# Changes to a nanobody against a DUF1772 domain-containing protein

The target was a DUF1772 domain-containing protein from Cunninghamellaceae.

Target sequence: MAHPILPLLPLIASTAQTTIGIDAVVAIPVLADLSPADASRFFNRYFYRLLGPIITLGTASSMIGSYIYFRRGGNAYFGWGALLAGLHFAYVPLVMYPCQTILENKTNKDDPRSVEKAVKKWVRVHKFRLVGDIMSAVCFTLALSAKD

Starting nanobody (numbered sequentially, as is the target): DVQLVESGGGLVQPGGSLRLSCAASGRSIRYSIMGWFRQAPGKEREFVVAIVLGVRYDDAVSLEGRFTISRDNAKNTVYLQINSLRPEDTAVYYCASLESPLIFSDDWYYDFDYWGQGTLVTVSS

In silico complex, binder last:
């Protein structure tokens, strides 16, 4: 029989994901003030160190929230929270090019600030993703608080 | 402390359905683990189903989805819907609440804090 903490796991995971998202939108803009080489070096370590946790937390909140909603009689907020948590991964296509530009330090002769511009675009997209992650956490909070 | 009063038991025909109610008083059951147990004549009391923060917990091997727990927080009441009744479902059904779950134990469903008096369900032809 599943542990009684199961209903809390989507909220725990979505809150942790939101915290990572806040850090990203606060810390990564600083890279626009660094040399392209320094920005790329930092972003490489930041990105790859957080990839596992981000995938784990988003997958856990989405899958556990869905399981609760479809299989365990959870209310609609578990379903909405799970959907919003899964939509976190829909932002990957929107940031592929900026992400590659920073990771590979793709400075070119016609635009020597290409890495700086990519950082700013990456941050802008991640602000929208962060709103989505916050909404997921709010839905999971409402799921635990909602009246019938 | 919580006081639990079951109702809705009675005599029913095989294949029928029955809804048991468990009215709670003394405090809100919103954040309590609420469960249903049953004890057939001559047998040990057995776990049927529980609800934890709106999420259903059951023993899927033994119950095949015939038992559904729900909660109405406004009425401070828990329900057990029993469908496709069989003679072997004849038992006294107990409502119970667990106010302080042992988060480090896999046996949390054996040790509920407060119990109702039970309501008899008899299934006969």
């Amino acid at each position: 029989m599943a542990h009684p903490i199961l209903p809390l796991l989507p909220l725990i995971a979505s809150t942790a994901q939101t915290t990572i998202g806040i850090d990203a939108v606060v810390a990564i803009p600083v890279l626009a003030d660094l040399s392209p080489a320094d920005a790329s070096r930092f972003f490489n370590r930041y990105f790859y160190r957080l990839l596992g946790p981000i995938i784990t937390l988003g997958t856990a909140s989405s899958m556990i929230g869905s399981y609760i909603y479809f299989r365990r009689g959870g209310n609609a907020y578990f379903g909405w929270g799970a959907l919003l948590a899964g939509l976190h991964f829909a932002y990957v296509p929107l940031v592929m090019y900026p992400c590659q530009t920073i990771l590979e330090n793709k400075t070119n002769k016609d635009d020597p600030r290409s890495v700086e511009k990519a950082v700013k675009k990456w941050v802008r997209v991640h602000k929208f993703r962060l709103v989505g992650d916050i909404m997921s956490a709010v839905c999971f909070t409402l799921a635990l608080s909602a009246k019938d | 402390d919580v006081q639990l009063v079951e109702s809705g038991g009675g005599l029913v025909q095989p294949g029928g359905s029955l809804r048991l109610s468990c009215a709670a008083s003394g405090r809100s059951i919103r954040y309590s683990i609420m469960g249903w147990f049953r004890q057939a004549p001559g047998k040990e009391r057995e776990f049927v189903v529980a609800i934890v923060l709106g999420v259903r917990y059951d023993d899927a091997v033994s119950l095949e989805g015939r038992f559904t727990i729900s909660r109405d927080n406004a009425k401070n009441t828990v329900y057990l819907q029993i469908n496709s009744l069989r003679p072997e479902d004849t038992a006294v059904y107990y409502c119970a609440s667990l106010e302080s779950p042992l988060i480090f134990s896999d046996d949390w469903y054996y040790d509920f804090d407060y119990w109702g008096q039970g309501t008899l369900v008899t299934v006969s032809s």

All structures and binding effects here were computed and would need confirmation by experiment.

## Round 1: W108F

The binder with W108F was predicted to underperform the starting design, which remained the working design. In CDR3, tryptophan and phenylalanine both packed against target M1 and P4, but binder I103 lost its backbone hydrogen bond to target H3. The larger ring may have helped hold the loop against the target's N-terminus.

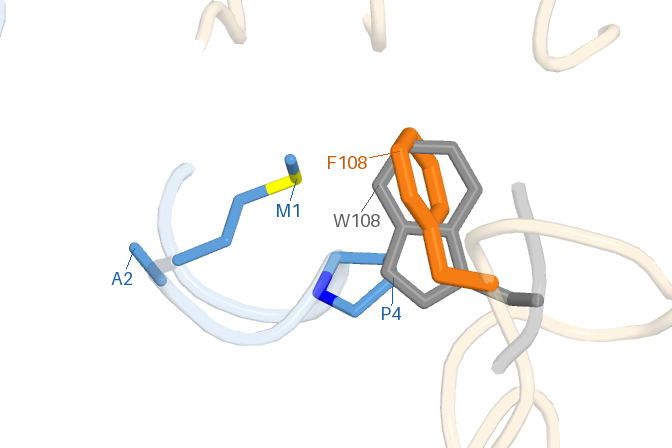
W108F beside target M1, A2 and P4, with the old side chain in gray, the new one in orange and target residues in blue. Throughout, dashed lines are the polar contacts of just the one model drawn; the text follows the consensus of the predictions, so the two can differ.

## Round 2: Y57H/S105Y/Y109K

Against the target, the Y57H/S105Y/Y109K variant performed far worse in the model and was dropped. Binder Y57 in CDR2 had covered target M1 through P4, while in CDR3 S105 had grazed target H3 and Y109 had rested on target M1. No reliable pose emerged. More polar side chains at 57 and 109 may have suited this surface poorly, but no change could be blamed individually.

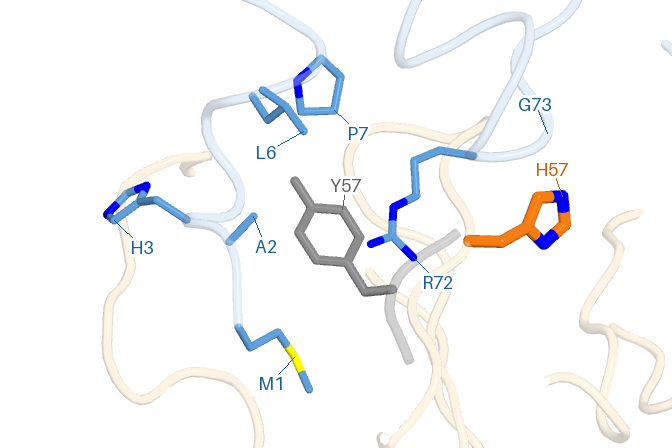
Y57H overlaid on the earlier pose, near target M1, A2, H3, L6, P7, R72 and G73.

## Round 3: I33S/I103V/Y109T

I33S/I103V/Y109T left the nanobody a much weaker predicted binder and was discarded. Binder I33 in CDR1 had lain at the edge of target P4, I103 against target H3, and Y109 against target M1. Shrinking them together plausibly removed too much nonpolar surface, although the model could not place the variant well enough to show this.

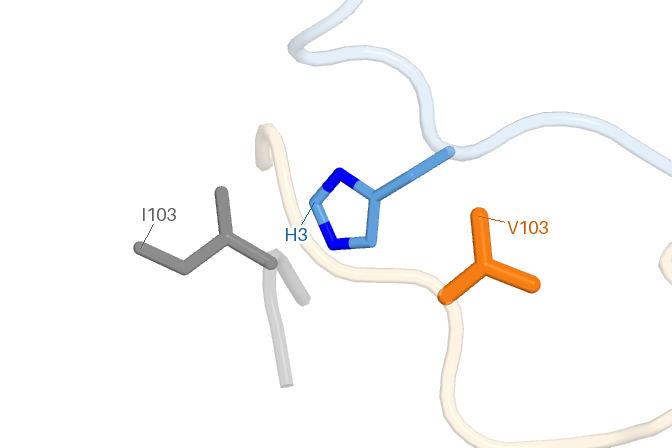
I103V overlaid on the earlier pose, beside target H3.

## Round 4: L102V

The binder with L102V was predicted to roughly match the working design, so leucine stayed. Neither side chain at this CDR3 position made steady contact with the target, which probably explained the indifference.

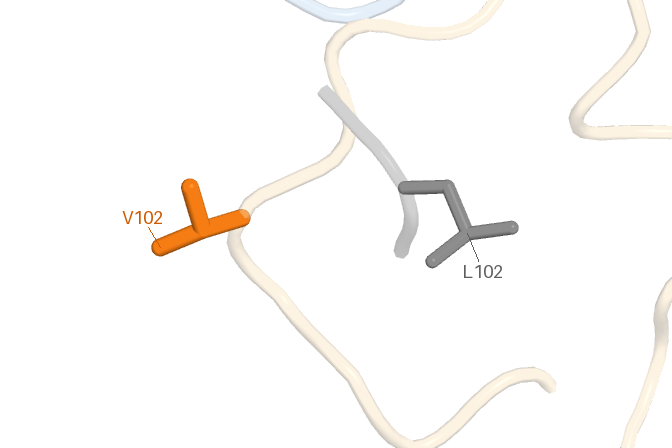
L102V with the old binder overlaid on the new pose and no target residue close enough to draw.

## Round 5: I33L/G54K/R56S

The I33L/G54K/R56S variant performed far worse in the prediction and was set aside. Binder I33 had bordered target P4, and G54 in CDR2 had skirted the target's R72–G74 loop. Binder R56 had hydrogen-bonded to the backbone of target R71 and R72 and packed against R72 despite their like charges. The variant had no dependable pose. Losing the arginine or crowding a lysine beside the loop could each have contributed.

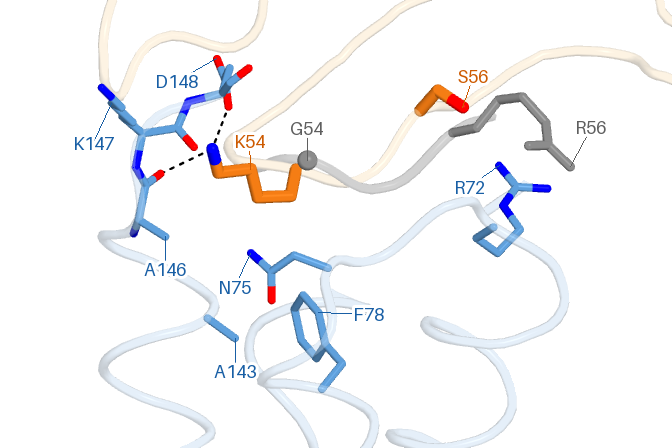
G54K and R56S with target R72, N75, F78, A143, A146, K147 and D148.

## Round 6: V52H

V52H made the nanobody a stronger predicted binder and gave the new working design. Valine in CDR2 had simply packed against target P4, whereas histidine also hydrogen-bonded to its backbone. Binder I33 now packed on P4 too, and binder W108 bonded to the backbone of target A2. A ring offering both packing and a hydrogen bond donor seemed to suit the proline.

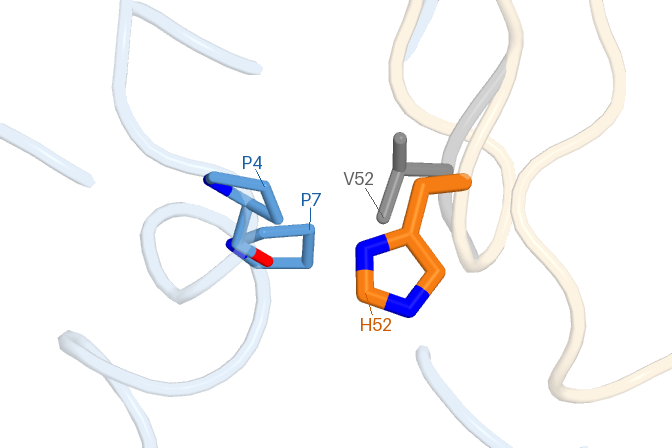
V52H beside target P4 and P7.

## Round 7: R30H

The binder with R30H was predicted to about equal the working design, and arginine was retained. In CDR1, R30 had hydrogen-bonded to the backbone of target S145. Histidine bonded to the backbone of target L144 instead and packed against S145, while binder W108 lost its bond to target A2. Either side chain could apparently engage the end of this helix.

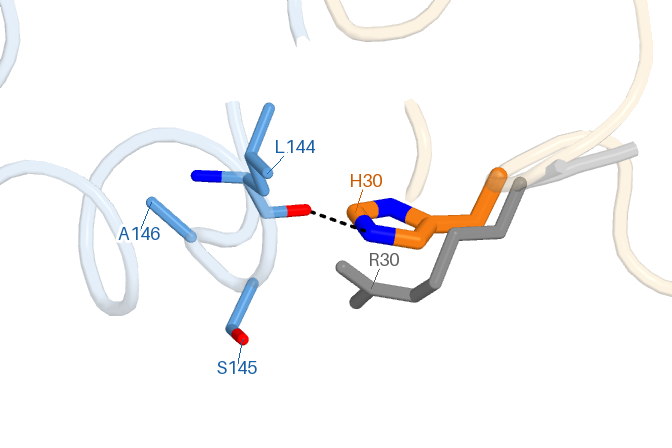
R30H beside target L144, S145 and A146.

## Round 8: D58N

Against the target, the D58N variant performed worse in the model and was rejected. Binder D58 in CDR2 had formed a salt bridge with target R72, but asparagine only brushed R72 and target M1. Because the side chains are similar in size, the lost negative charge was the likely cause.

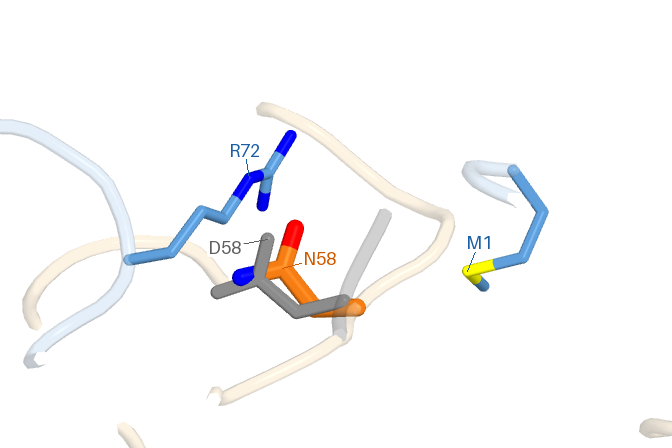
D58N near target M1 and R72.

## Round 9: R30S

R30S left the nanobody a weaker predicted binder and was not kept. The hydrogen bond to the backbone of target S145 disappeared, and serine found no stable partner. Since histidine had been tolerated, position 30 appeared to need reach more than arginine itself.

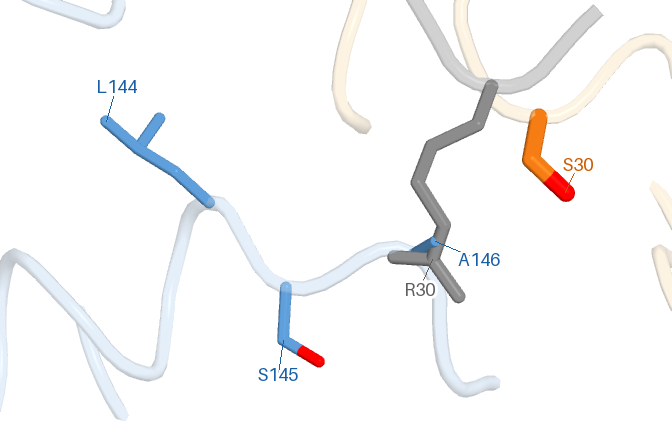
R30S near target L144, S145 and A146.

## Round 10: H52V/D58V/S105H

The binder with H52V/D58V/S105H was predicted to fall far below the working design and was abandoned. The changes removed the side chains that bonded to target P4 and R72, and enlarged a residue beside target H3. No credible pose was found. Rounds 6 and 8 suggested costs at positions 52 and 58, but the share of S105H was unknown.

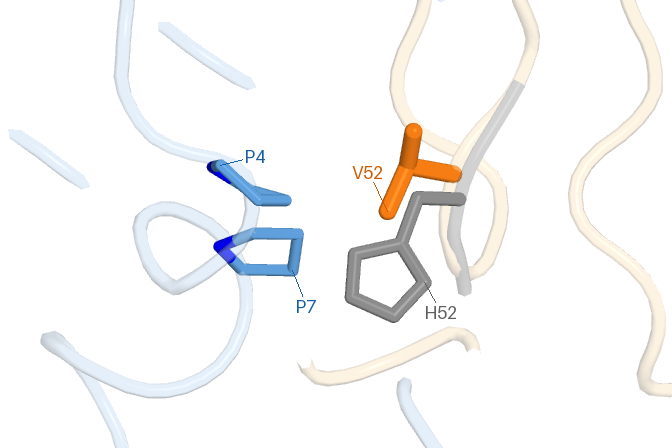
H52V beside target P4 and P7.

## Round 11: I33V/Y57F/L102Y

The I33V/Y57F/L102Y variant performed better in the prediction and became the working design. Binder V33 preserved the packing on target P4. F57 gave up the tyrosine's contact with target M1 and its hydrogen bond to the H3 backbone, but kept A2 through P4 and reached L6 and P7. Binder Y102 bonded through its backbone to target H3, which leucine had only grazed. Binder I103 and W108 also gained packing on target I5 and H3, respectively. Broader nonpolar contact may have helped, though no single change could take the credit.

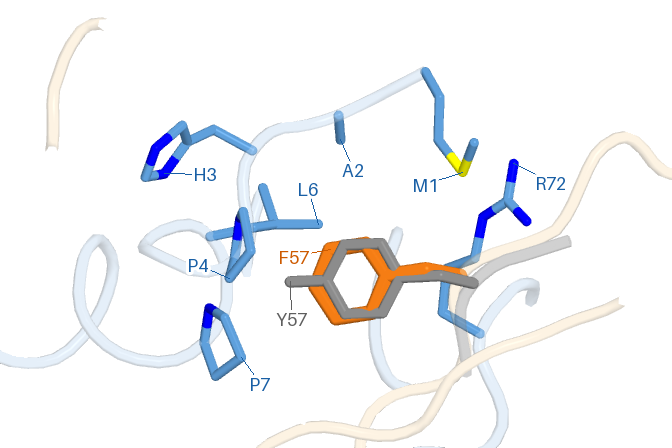
Y57F with target M1, A2, H3, P4, L6, P7 and R72.

## Round 12: L53S

L53S left the nanobody a far weaker predicted binder, so leucine stayed. In CDR2, L53 had nestled against target P7, L8 and L144, and with serine the model found no trustworthy pose. The leucine probably served as a hydrophobic anchor that a small polar group could not replace.

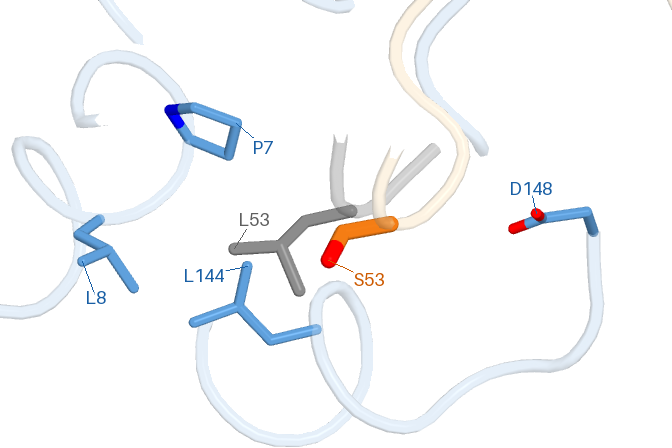
L53S near target P7, L8, L144 and D148.

## Round 13: F104Y

The binder with F104Y was predicted to outbind the working design and replaced it. Phenylalanine in CDR3 had scarcely met target H3, while tyrosine hydrogen-bonded to it through the binder's backbone. Binder Y102 and I103 lost their own bonds to H3, and I103 left target I5, but Y102 now packed against target P4, I5 and L8. The gain may have come from a shift of the loop, since the contacts showed no direct role for the added hydroxyl.

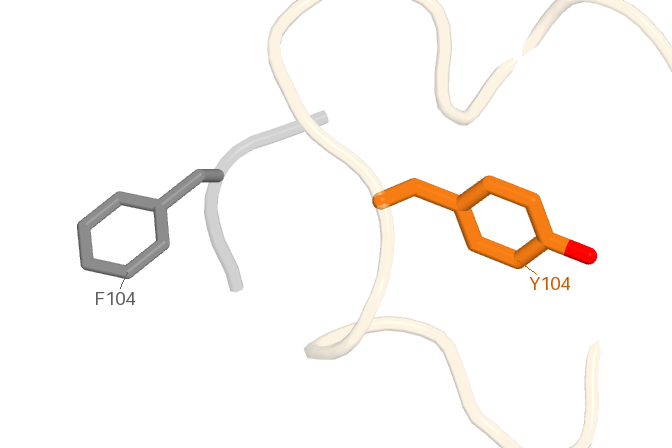
F104Y with the old binder overlaid on the new pose and no target residue near enough to draw.

## Round 14: V55S

Against the target, the V55S variant performed far worse in the model and was discarded. Binder V55 in CDR2 had sat among target P7, I68, R72 and F78, of which serine kept only P7. Binder Y102 also slipped off target P4 and I5. New polar contacts, including a salt bridge from binder D72 to target K147, apparently could not offset the lost hydrophobic packing.

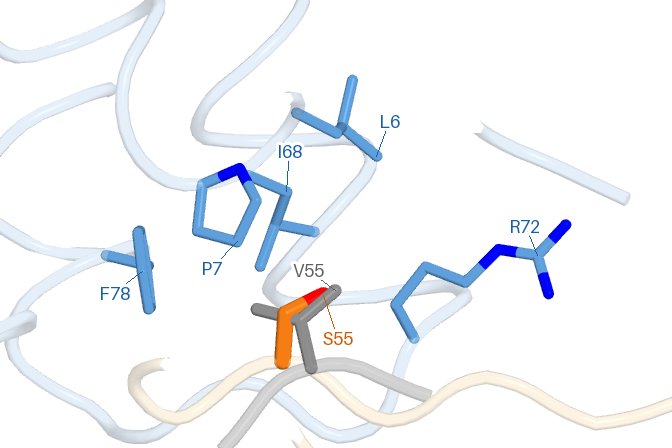
V55S with target L6, P7, I68, R72 and F78.

## Round 15: G54N

G54N made the nanobody a weaker predicted binder and was not adopted. Glycine had lain loosely beside target R72 through G74 and D148. Asparagine gained a hydrogen bond to the backbone of target A143, but the binder's framework R71 lost its packing and salt bridge with target D148. A side chain here may have disturbed that pairing.

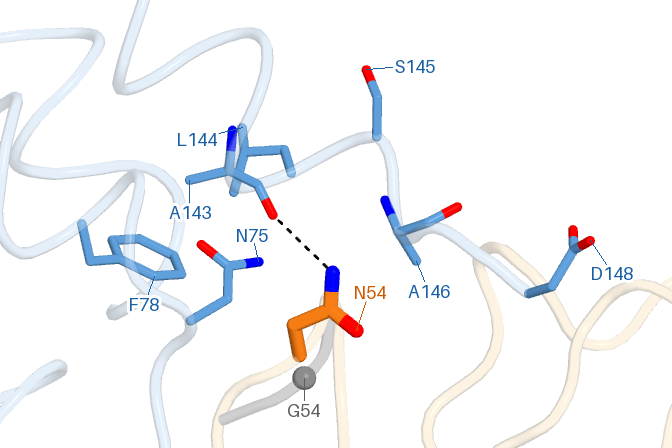
G54N with target N75, F78, A143 through A146, and D148.

## The design with I33V/V52H/Y57F/L102Y/F104Y

The best design came from round 13 and carried the changes of rounds 6, 11 and 13. It was predicted to bind far better than the start, with a confidently modelled interface.

Final sequence: DVQLVESGGGLVQPGGSLRLSCAASGRSIRYSVMGWFRQAPGKEREFVVAIHLGVRFDDAVSLEGRFTISRDNAKNTVYLQINSLRPEDTAVYYCASLESPYIYSDDWYYDFDYWGQGTLVTVSS

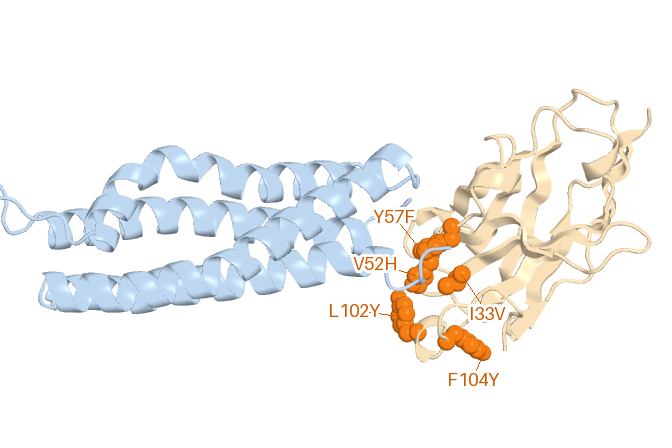
The final complex, with the target in pale blue, the binder in pale orange and side chains that differ from the start as orange spheres.

## What the predictions favored

The predictions favored hydrophobic side chains at binder positions 53 and 55, with leucine against target P7, L8 and L144 and valine against target P7, I68, R72 and F78. Around the target's N-terminal stretch they favored rings: histidine at 52, tyrosine at 104 and tryptophan at 108. Binder F57, Y102 and Y109 also covered that stretch, though their contributions were never isolated.

Among polar contacts, the models preferred a negative charge at binder position 58 facing target R72, and a hydrogen bond donor at 30 long enough to reach the backbone around target S145. The best design also retained binder R56 along the backbone of target R71 and R72, and binder R71 paired with target D148.

The changes to avoid, by these predictions, were serine at 30, 53 or 55, a smaller ring at 108, a neutralized 58, and asparagine in place of glycine at 54, where a new hydrogen bond came with the loss of a salt bridge.